# Side-chain edits in an antibody Fv against an archaeal PIN domain protein

The starting design is an antibody Fv set against a largely helical face of its target, a PIN domain-containing protein from the DPANN group. All structures and binding outcomes here come from computation, not experiment.

Target sequence: MTSYYVDTCIYLNLWKKEVDESGNKLWESAKNFFEKAENEEAIIYYSGFLLKELIFLLTTEEYLQKKELFDSSLNFKKTILSKEEYELAKSISKANKQLSFYDVIHILLAKKTNSILVTRDRILIQLSKDYSVEARKPEDL

Starting design: VH: EVQLEESGGGLVTPGGSLRLSCAASGYTVNYGRRSWVRQTPEKRLEWVAFINTALEYKSYPDTVKGRFTISRDDAKNTLYLQMSSLQSEDTAMYYCTRTKGKVDVYWGRGTTLTVSS VL: QAVVTQESALTTSPGETVTLTCRSSTGAVANVRSVNWVQEKPDHLFTGLIGATNKRHAGVPVRFSGSLIGGKAALTITGAQTEDEAIYFCALQYGVRWVFGGGTKLTVL

Predicted structure:
């Protein structure tokens, strides 16, 4: 059974209809990934920290609309960061300036759930290997 | 409570086209999964269209793929089913459904499509 | 593809416990994502009863319960009432696809 932990940027690719500078439709890649994951009957993990990022990046109205995805979908499951994992994430982000605190949290939660981390941040993909986490772009899945 | 009302059914000849509508009222947050289900004269239920509004994708069984299109108008809180190349086996009572939370599925009262020469 | 099979008809009496079953041609029902149960009463009135295999729809009486038994989905009515006379459909979720059973006509005499 395949499971994924999906980075905030992938949800924004979809919801903000993002296109990169070369004209690639990032929103379409994200849509195709989510449809494929549902047809595979995969589990998609999310966290309170992912929700906090969405609260910051979306308007209140947008957030309430999109949060229903997590509340109404059977294949979306919440994962929780322990106190010990939280302190570890602080230490890692201090030691590695290329990873934000939230990036480290996403890596640790993907590891905890044995999930593929879905992101398009190349630095995050590269550095996830140091934590034994496979990270891939939605179009590469 | 969520209430769903279908409309737009009627009599159509084979090869014809028709659009069904489903108006929602009550608790009508436009985030849930929505679908069209039909009941044939033999009383069999068949799923014919699905839209995941939050993830913005649509799905259809092979029997109607390419002929039916599900869509929505969020301002009117209305779901649509555009049907083309209609065949006699498409004769059925058509229902819209909508989820609330992970469990609750609401059904409309249905609208009848008859495809006959 | 998958064929979903239900009893064509069952008869019970008020106060009795009755169990309706739902079987998949592709194997044990535990392998599907979700089982839904819906009730049809006269004049095409469809009411959702059970979603997510064993979770009651809001407002559904506690006498209705969903479960998995011996590789089948089951709808159990504990203490059947005369108003429970209806046709009951199960629907099995295979990814984005839903496959309905043929329906069970429950008579309460």
């Amino acid at each position: 059974m395949t499971s994924y932990y999906v980075d905030t940027c992938i949800y924004l690719n979809l919801w903000k209809k993002e296109v990169d500078e070369s004209g690639n439709k990032l929103w379409e890649s994200a849509k195709n990934f989510f449809e494929k994951a549902e047809n595979e009957e995969a589990i998609i993990y999310y966290s309170g920290f992912l929700l906090k990022e969405l609260i910051f990046l979306l308007t209140t109205e947008e957030y309430l609309q999109k949060k229903e995805l997590f509340d109404s979908s059977l294949n979306f499951k919440k994962t929780i960061l322990s106190k010990e994992e939280y302190e570890l994430a602080k230490s890692i982000s201090k030691a590695n300036k290329q990873l934000s605190f939230y990036d480290v949290i996403h890596i640790l939660l993907a590891k905890k759930t044995n999930s593929i981390l879905v992101t398009r941040d190349r630095i995050l993909i590269q550095l996830s290997k140091d934590y034994s986490v496979e990270a891939r772009k939605p179009e590469d899945l | 409570e969520v209430q769903l009302e279908e409309s737009g059914g009627g009599l159509v000849t084979p090869g014809g086209s028709l659009r069904l509508s489903c108006a929602a009222s009550g608790y009508t947050v436009n985030y849930g999964r929505r679908s069209w289900v039909r009941q044939t004269p033999e009383k069999r239920l068949e799923w014919v269209a699905f839209i995941n509004t939050a993830l913005e994708y649509k799905s259809y069984p092979d029997t109607v793929k390419g002929r039916f299109t599900i869509s929505r108008d969020d301002a009117k809180n209305t779901l649509y089913l555009q049907m083309s190349s209609l065949q006699s086996e498409d004769t059925a009572m058509y229902y819209c459904t909508r989820t609330k939370g992970k469990v609750d599925v609401y059904w409309g009262r249905g609208t009848t499509l008859t495809v006959s020469s | 593809q998958a064929v979903v099979t239900q009893e064509s008809a069952l008869t019970t009496s008020p106060g009795e416990t009755v169990t309706l079953t739902c079987r998949s041609s592709t194997g044990a029902v535990a392998n599907v994502r979700s089982v839904n149960w819906v009730q049809e009463k006269p004049d095409h009135l469809f009411t959702g009863l059970i979603g997510a295999t064993n979770k009651r729809h809001a407002g559904v009486p506690v006498r209705f319960s969903g479960s998995l038994i011996g590789g089948k989905a089951a709808l159990t009515i504990t203490g059947a009432q005369t108003e429970d006379e209806a046709i009951y459909f199960c629907a099995l979720q295979y990814g984005v696809r839903w496959v309905f059973g043929g329906g069970t006509k429950l008579t309460v005499l």

Residues are numbered sequentially along each chain, not by an antibody scheme. In CDR-H2, heavy-chain Ala54 makes a backbone hydrogen bond to target Trp15, Leu55 rests against target Phe34, Leu69 and Phe76, Glu56 pairs with target Lys17, and Tyr57 lies along the helix bearing target Glu35 and Glu38. Heavy-chain Tyr31 meets target Gln65 and Glu68, while heavy-chain Lys102 runs beside target Asp71 to Leu74. The light chain gathers around target Glu38, Asn39 and Glu41.

Each round edits the parent sequence, the best design so far, and is compared with it.

## Round 1: heavy-chain K102L

K102L, in CDR-H3, makes predicted binding much weaker. The lysine follows the target from Asp71 to Leu74, whereas the leucine variant cannot be placed reliably. A branched, uncharged side chain probably suits this polar stretch poorly.

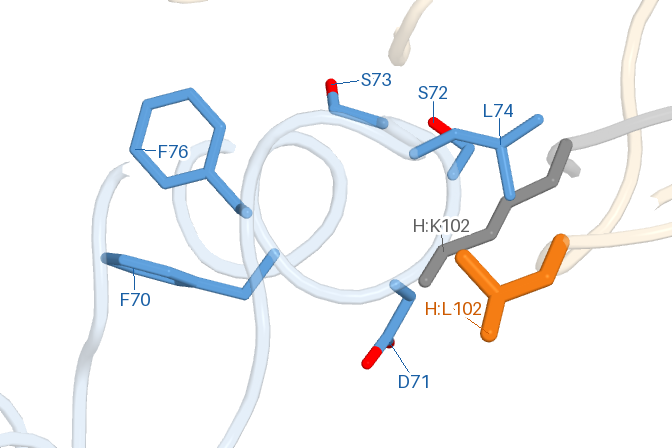
Heavy-chain K102L beside target Phe70 to Leu74 and Phe76, with the old side chain gray, the new one orange and target residues blue. Here and below, any dashes link polar atoms that lie close in one sampled model; the text counts only contacts that most of the models share.

## Round 2: heavy-chain R33L

With R33L in CDR-H1, the modelled interaction gets much stronger. The arginine has no lasting contact, but leucine settles against target Ser72. Heavy-chain Lys102 gains hydrogen bonds to the backbone of target Phe70 and Asp71, and heavy-chain Tyr57 shifts its hydrogen bond from target Glu38 to Asn39. Removing a long, charged side chain may let the loops seat better. R33L joins the parent sequence.

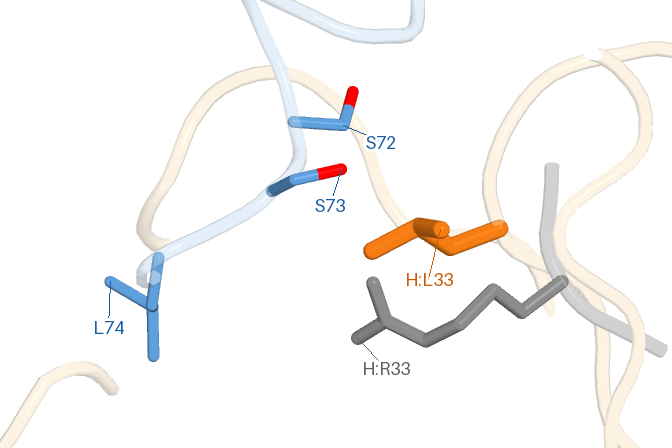
Heavy-chain R33L with target Ser72, Ser73 and Leu74.

## Round 3: heavy-chain K102S

K102S is predicted to weaken binding sharply. Lysine now hydrogen-bonds to the backbone of target Phe70, Ser73 and Phe76; with serine, no dependable binding arrangement emerges. Serine is polar but short, and leucine has no side-chain donor, so the site seems to need both reach and an amino group.

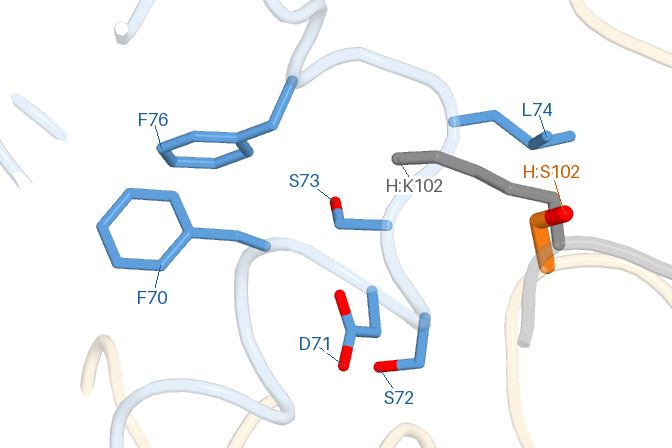
Heavy-chain K102S with target Phe70 to Leu74 and Phe76.

## Round 4: light-chain R33K

Predicted binding is weaker with R33K in CDR-L1. Lysine keeps contact with target Leu74 and hydrogen-bonds to Asn75, but loses arginine's salt bridge to Glu38. The broad guanidinium group may span this site better than an amine of equal charge.

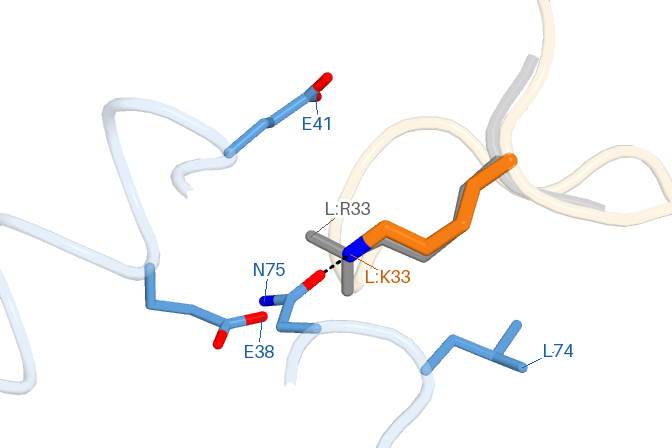
Light-chain R33K with target Glu38, Glu41, Leu74 and Asn75.

## Round 5: heavy-chain Y57K and G101Q

Together, Y57K and G101Q make the modelled interaction much weaker. In the parent sequence, Tyr57 covers target Glu35 and Glu38, and Gly101 grazes target Asp71 and Ser72. The variant has no trustworthy placement. Losing the ring or crowding CDR-H3 could be responsible, but the two cannot be separated.

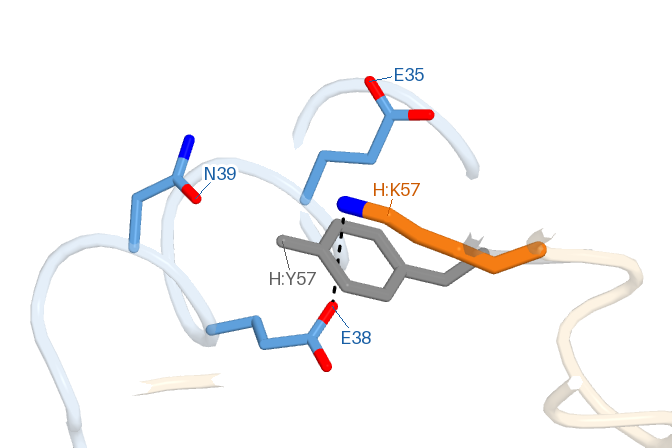
Heavy-chain Y57K with target Glu35, Glu38 and Asn39.

## Round 6: light-chain G95R

G95R, in CDR-L3, is predicted to weaken binding. Where glycine only skims the surface, arginine reaches target Glu38, Glu41 and Asn75 and forms a salt bridge with Glu38. Light-chain Arg33, however, loses its own bridge to that glutamate, suggesting that the two arginines compete for space.

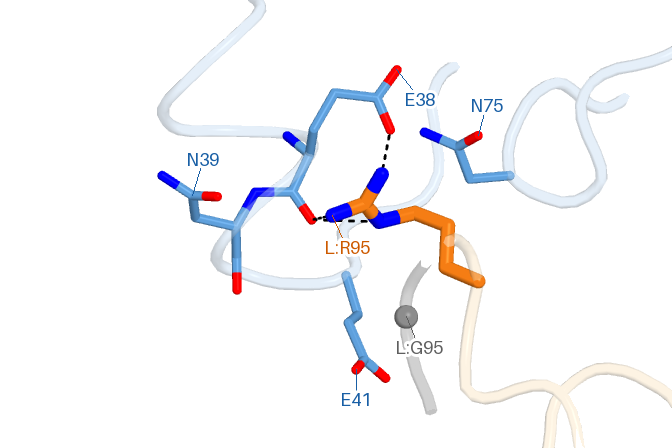
Light-chain G95R with target Glu38, Asn39, Glu41 and Asn75.

## Round 7: heavy-chain L55F

Predicted binding is far weaker after L55F. Leucine fits among target Phe34, Leu69 and Phe76, while the phenylalanine variant finds no convincing position. The rigid ring is probably too bulky for this hydrophobic patch.

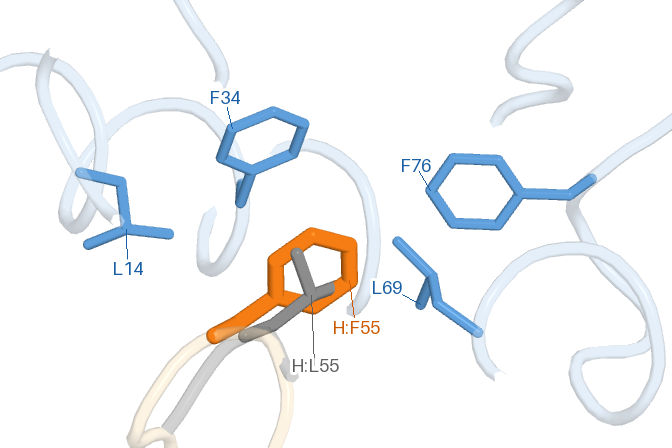
Heavy-chain L55F with target Leu14, Phe34, Leu69 and Phe76.

## Round 8: light-chain Q93L

The modelled interaction gets weaker with Q93L in CDR-L3. Both side chains merely brush target Leu74, but light-chain Arg33 loses its hold on target Glu38 and Leu74. The effect may be indirect, with glutamine supporting the neighbouring loop.

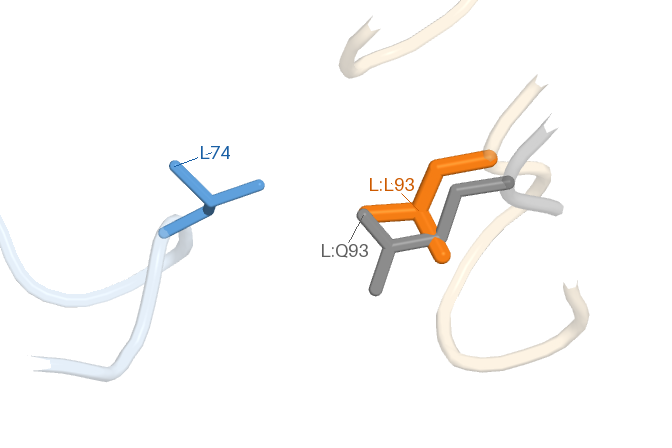
Light-chain Q93L with target Leu74.

## Round 9: heavy-chain Y31F and light-chain V96I

Combining Y31F with V96I is predicted to weaken binding greatly. Phenylalanine keeps tyrosine's contact with target Glu68 but not Gln65, and isoleucine meets target Glu38 as valine does. Heavy-chain Tyr57 also loses its contacts with target Glu38 and Asn39. The missing hydroxyl may matter, though neither edit is isolated.

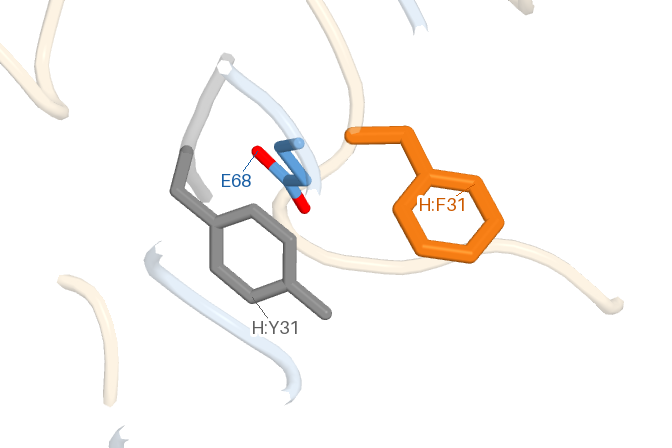
Heavy-chain Y31F with target Glu68, the old binder laid onto the new pose.

## Round 10: heavy-chain A54I

A54I makes predicted binding stronger. The backbone hydrogen bond to target Trp15 persists, and where alanine rests only on Leu69, isoleucine also reaches Trp15, Lys66 and Glu68. It plausibly fills spare room between the indole ring and the nonpolar portions of those side chains. A54I is carried forward.

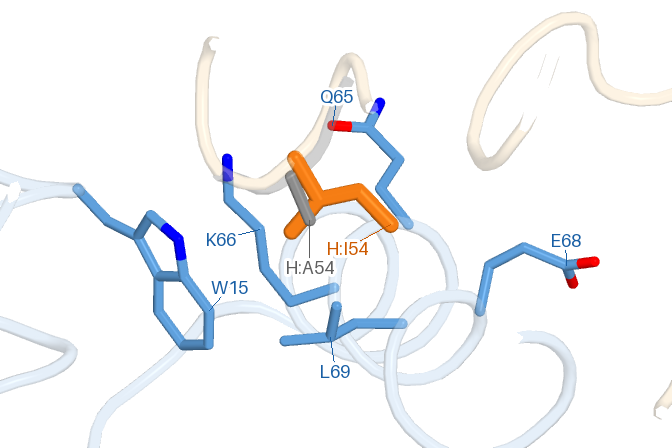
Heavy-chain A54I with target Trp15, Gln65, Lys66, Glu68 and Leu69.

## Round 11: heavy-chain Y57F

Y57F leaves predicted binding about the same. The ring still lies over target Glu35 and Glu38, although the hydrogen bond to Asn39 disappears. The hydroxyl appears dispensable, but with no gain the parent sequence keeps tyrosine.

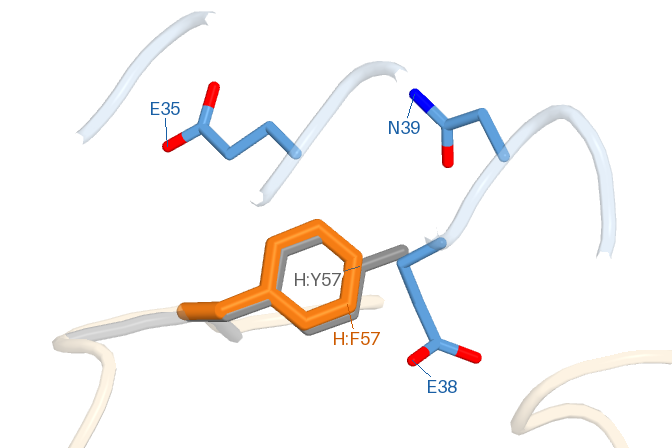
Heavy-chain Y57F with target Glu35, Glu38 and Asn39.

## Round 12: light-chain S34H

With S34H in CDR-L1, the modelled interaction gets weaker. Histidine makes fuller contact with target Leu74 than serine does, but light-chain Arg33 leaves target Leu74 and Asn75 and switches its salt bridge from Glu38 to Glu41. The ring seems to displace its neighbour.

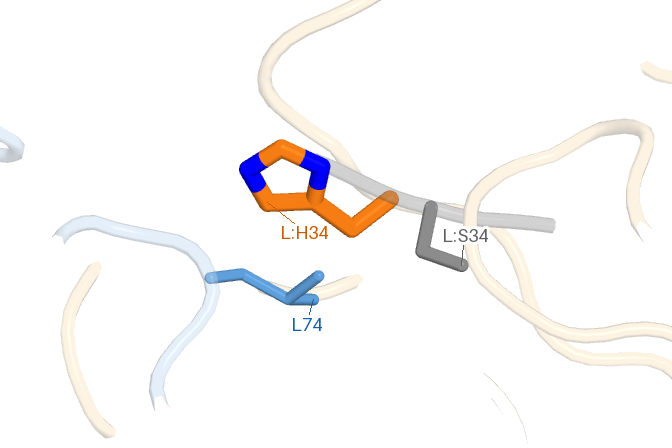
Light-chain S34H with target Leu74.

## Round 13: heavy-chain Y31M and L33I

Predicted binding is much weaker with Y31M and L33I together. Methionine loses tyrosine's hydrogen bond to target Gln65, and isoleucine only grazes target Ser73, where leucine lies against both Ser72 and Ser73. Heavy-chain Gly101 and Lys102 also lose hydrogen bonds to target Phe70, Asp71 and Ser72. Either edit could be unsettling CDR-H3.

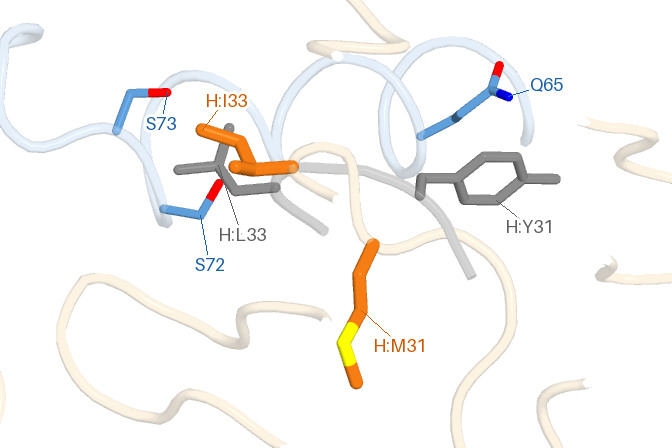
Heavy-chain L33I and Y31M with target Gln65, Ser72 and Ser73.

## Round 14: heavy-chain I54T

I54T is predicted to weaken binding. Threonine retains the contacts with target Trp15, Lys66 and Leu69 but not Glu68, and heavy-chain Gly101 loses its hydrogen bond to target Ser72. Like alanine, threonine probably offers too little nonpolar surface here.

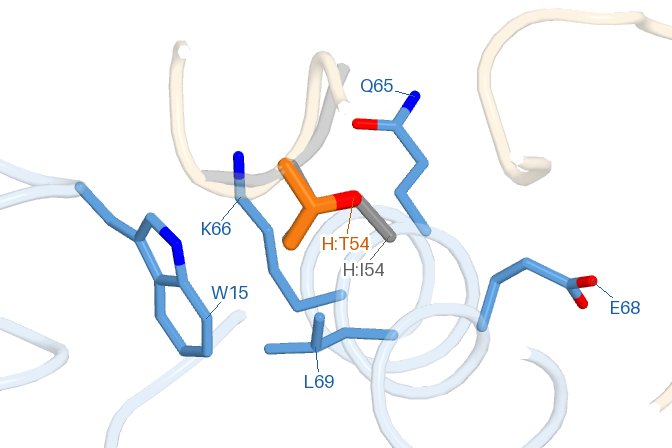
Heavy-chain I54T with target Trp15, Gln65, Lys66, Glu68 and Leu69.

## Round 15: heavy-chain R34F and light-chain G95S

The modelled interaction gets stronger with R34F and G95S. Neither residue at heavy-chain position 34 holds a steady target contact. Serine, unlike glycine, sits firmly against target Glu41 and hydrogen-bonds to Asn75, perhaps fitting where arginine is too large. Light-chain Arg33 loses its salt bridge to target Glu38, so that bridge is apparently not essential. Neither edit can take sole credit, and both enter the parent sequence.

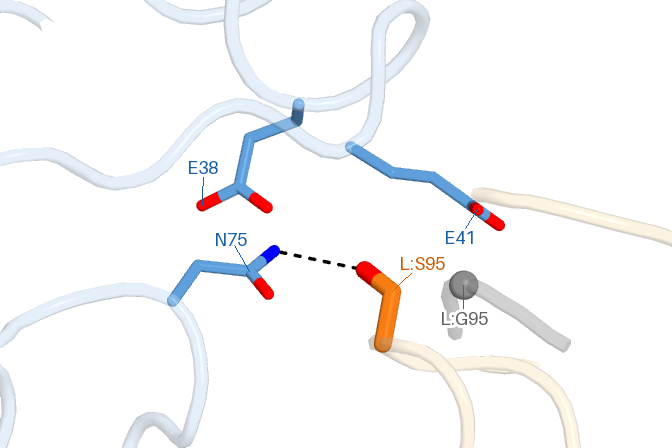
Light-chain G95S with target Glu38, Glu41 and Asn75.

## Round 16: heavy-chain Y57H

Predicted binding is essentially unchanged by Y57H. Histidine keeps a ring over target Glu35 and Glu38 and hydrogen-bonds to Glu38 as well as Asn39. Since phenylalanine also serves, the flat ring probably matters more than its polar groups. Tyrosine stays.

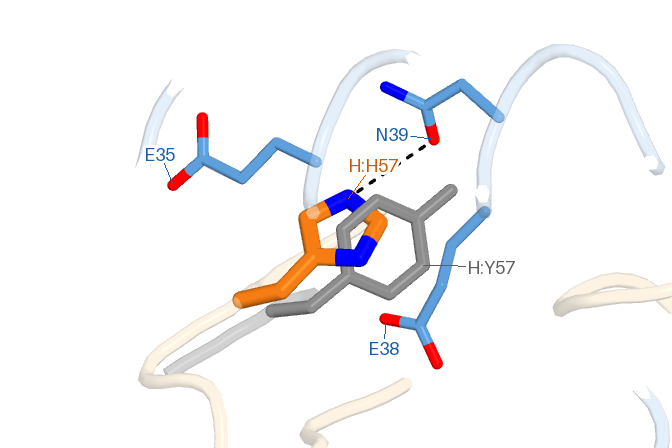
Heavy-chain Y57H with target Glu35, Glu38 and Asn39.

## The final design

The best design, from round 15, carries heavy-chain R33L, R34F and A54I and light-chain G95S. Its interface is modelled with confidence, and predicted binding is much stronger than at the start.

Final design: VH: EVQLEESGGGLVTPGGSLRLSCAASGYTVNYGLFSWVRQTPEKRLEWVAFINTILEYKSYPDTVKGRFTISRDDAKNTLYLQMSSLQSEDTAMYYCTRTKGKVDVYWGRGTTLTVSS VL: QAVVTQESALTTSPGETVTLTCRSSTGAVANVRSVNWVQEKPDHLFTGLIGATNKRHAGVPVRFSGSLIGGKAALTITGAQTEDEAIYFCALQYSVRWVFGGGTKLTVL

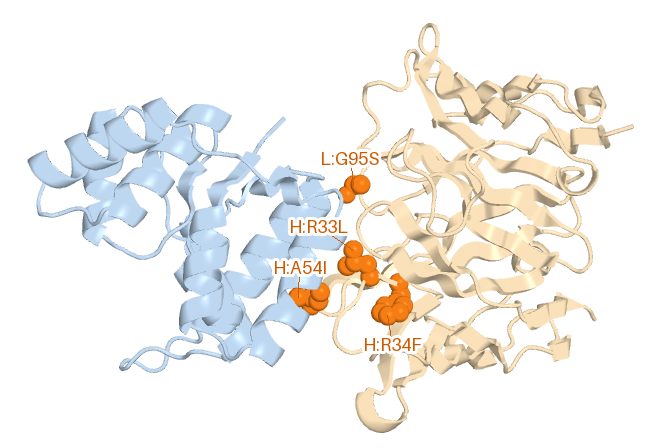
The whole final complex, with the target pale blue, the binder pale orange and side chains that differ from the start as orange spheres.

## What this target wants from a binder

The predictions favor well-fitted aliphatic side chains on the heavy chain: isoleucine at 54 beside target Trp15 and Leu69, leucine at 55 among target Phe34, Leu69 and Phe76, and leucine at 33 against target Ser72 and Ser73. They also favor heavy-chain Lys102 to reach the target backbone between Phe70 and Phe76. Heavy-chain position 57 accepts tyrosine, phenylalanine or histidine over target Glu35 and Glu38. Heavy-chain Tyr31 and Gly101 look worth keeping, and heavy-chain Phe34 and light-chain Ser95 look helpful, though all four are tested only in paired edits.

On the light chain, the predictions favor Arg33 near target Leu74 and Asn75, with Ser34 and Gln93 left intact. They disfavor bulky residues at light-chain 34 and 95, phenylalanine at heavy-chain 55, smaller residues at heavy-chain 54 and uncharged replacements for heavy-chain Lys102, and they suggest avoiding new contacts that come at a neighbour's expense.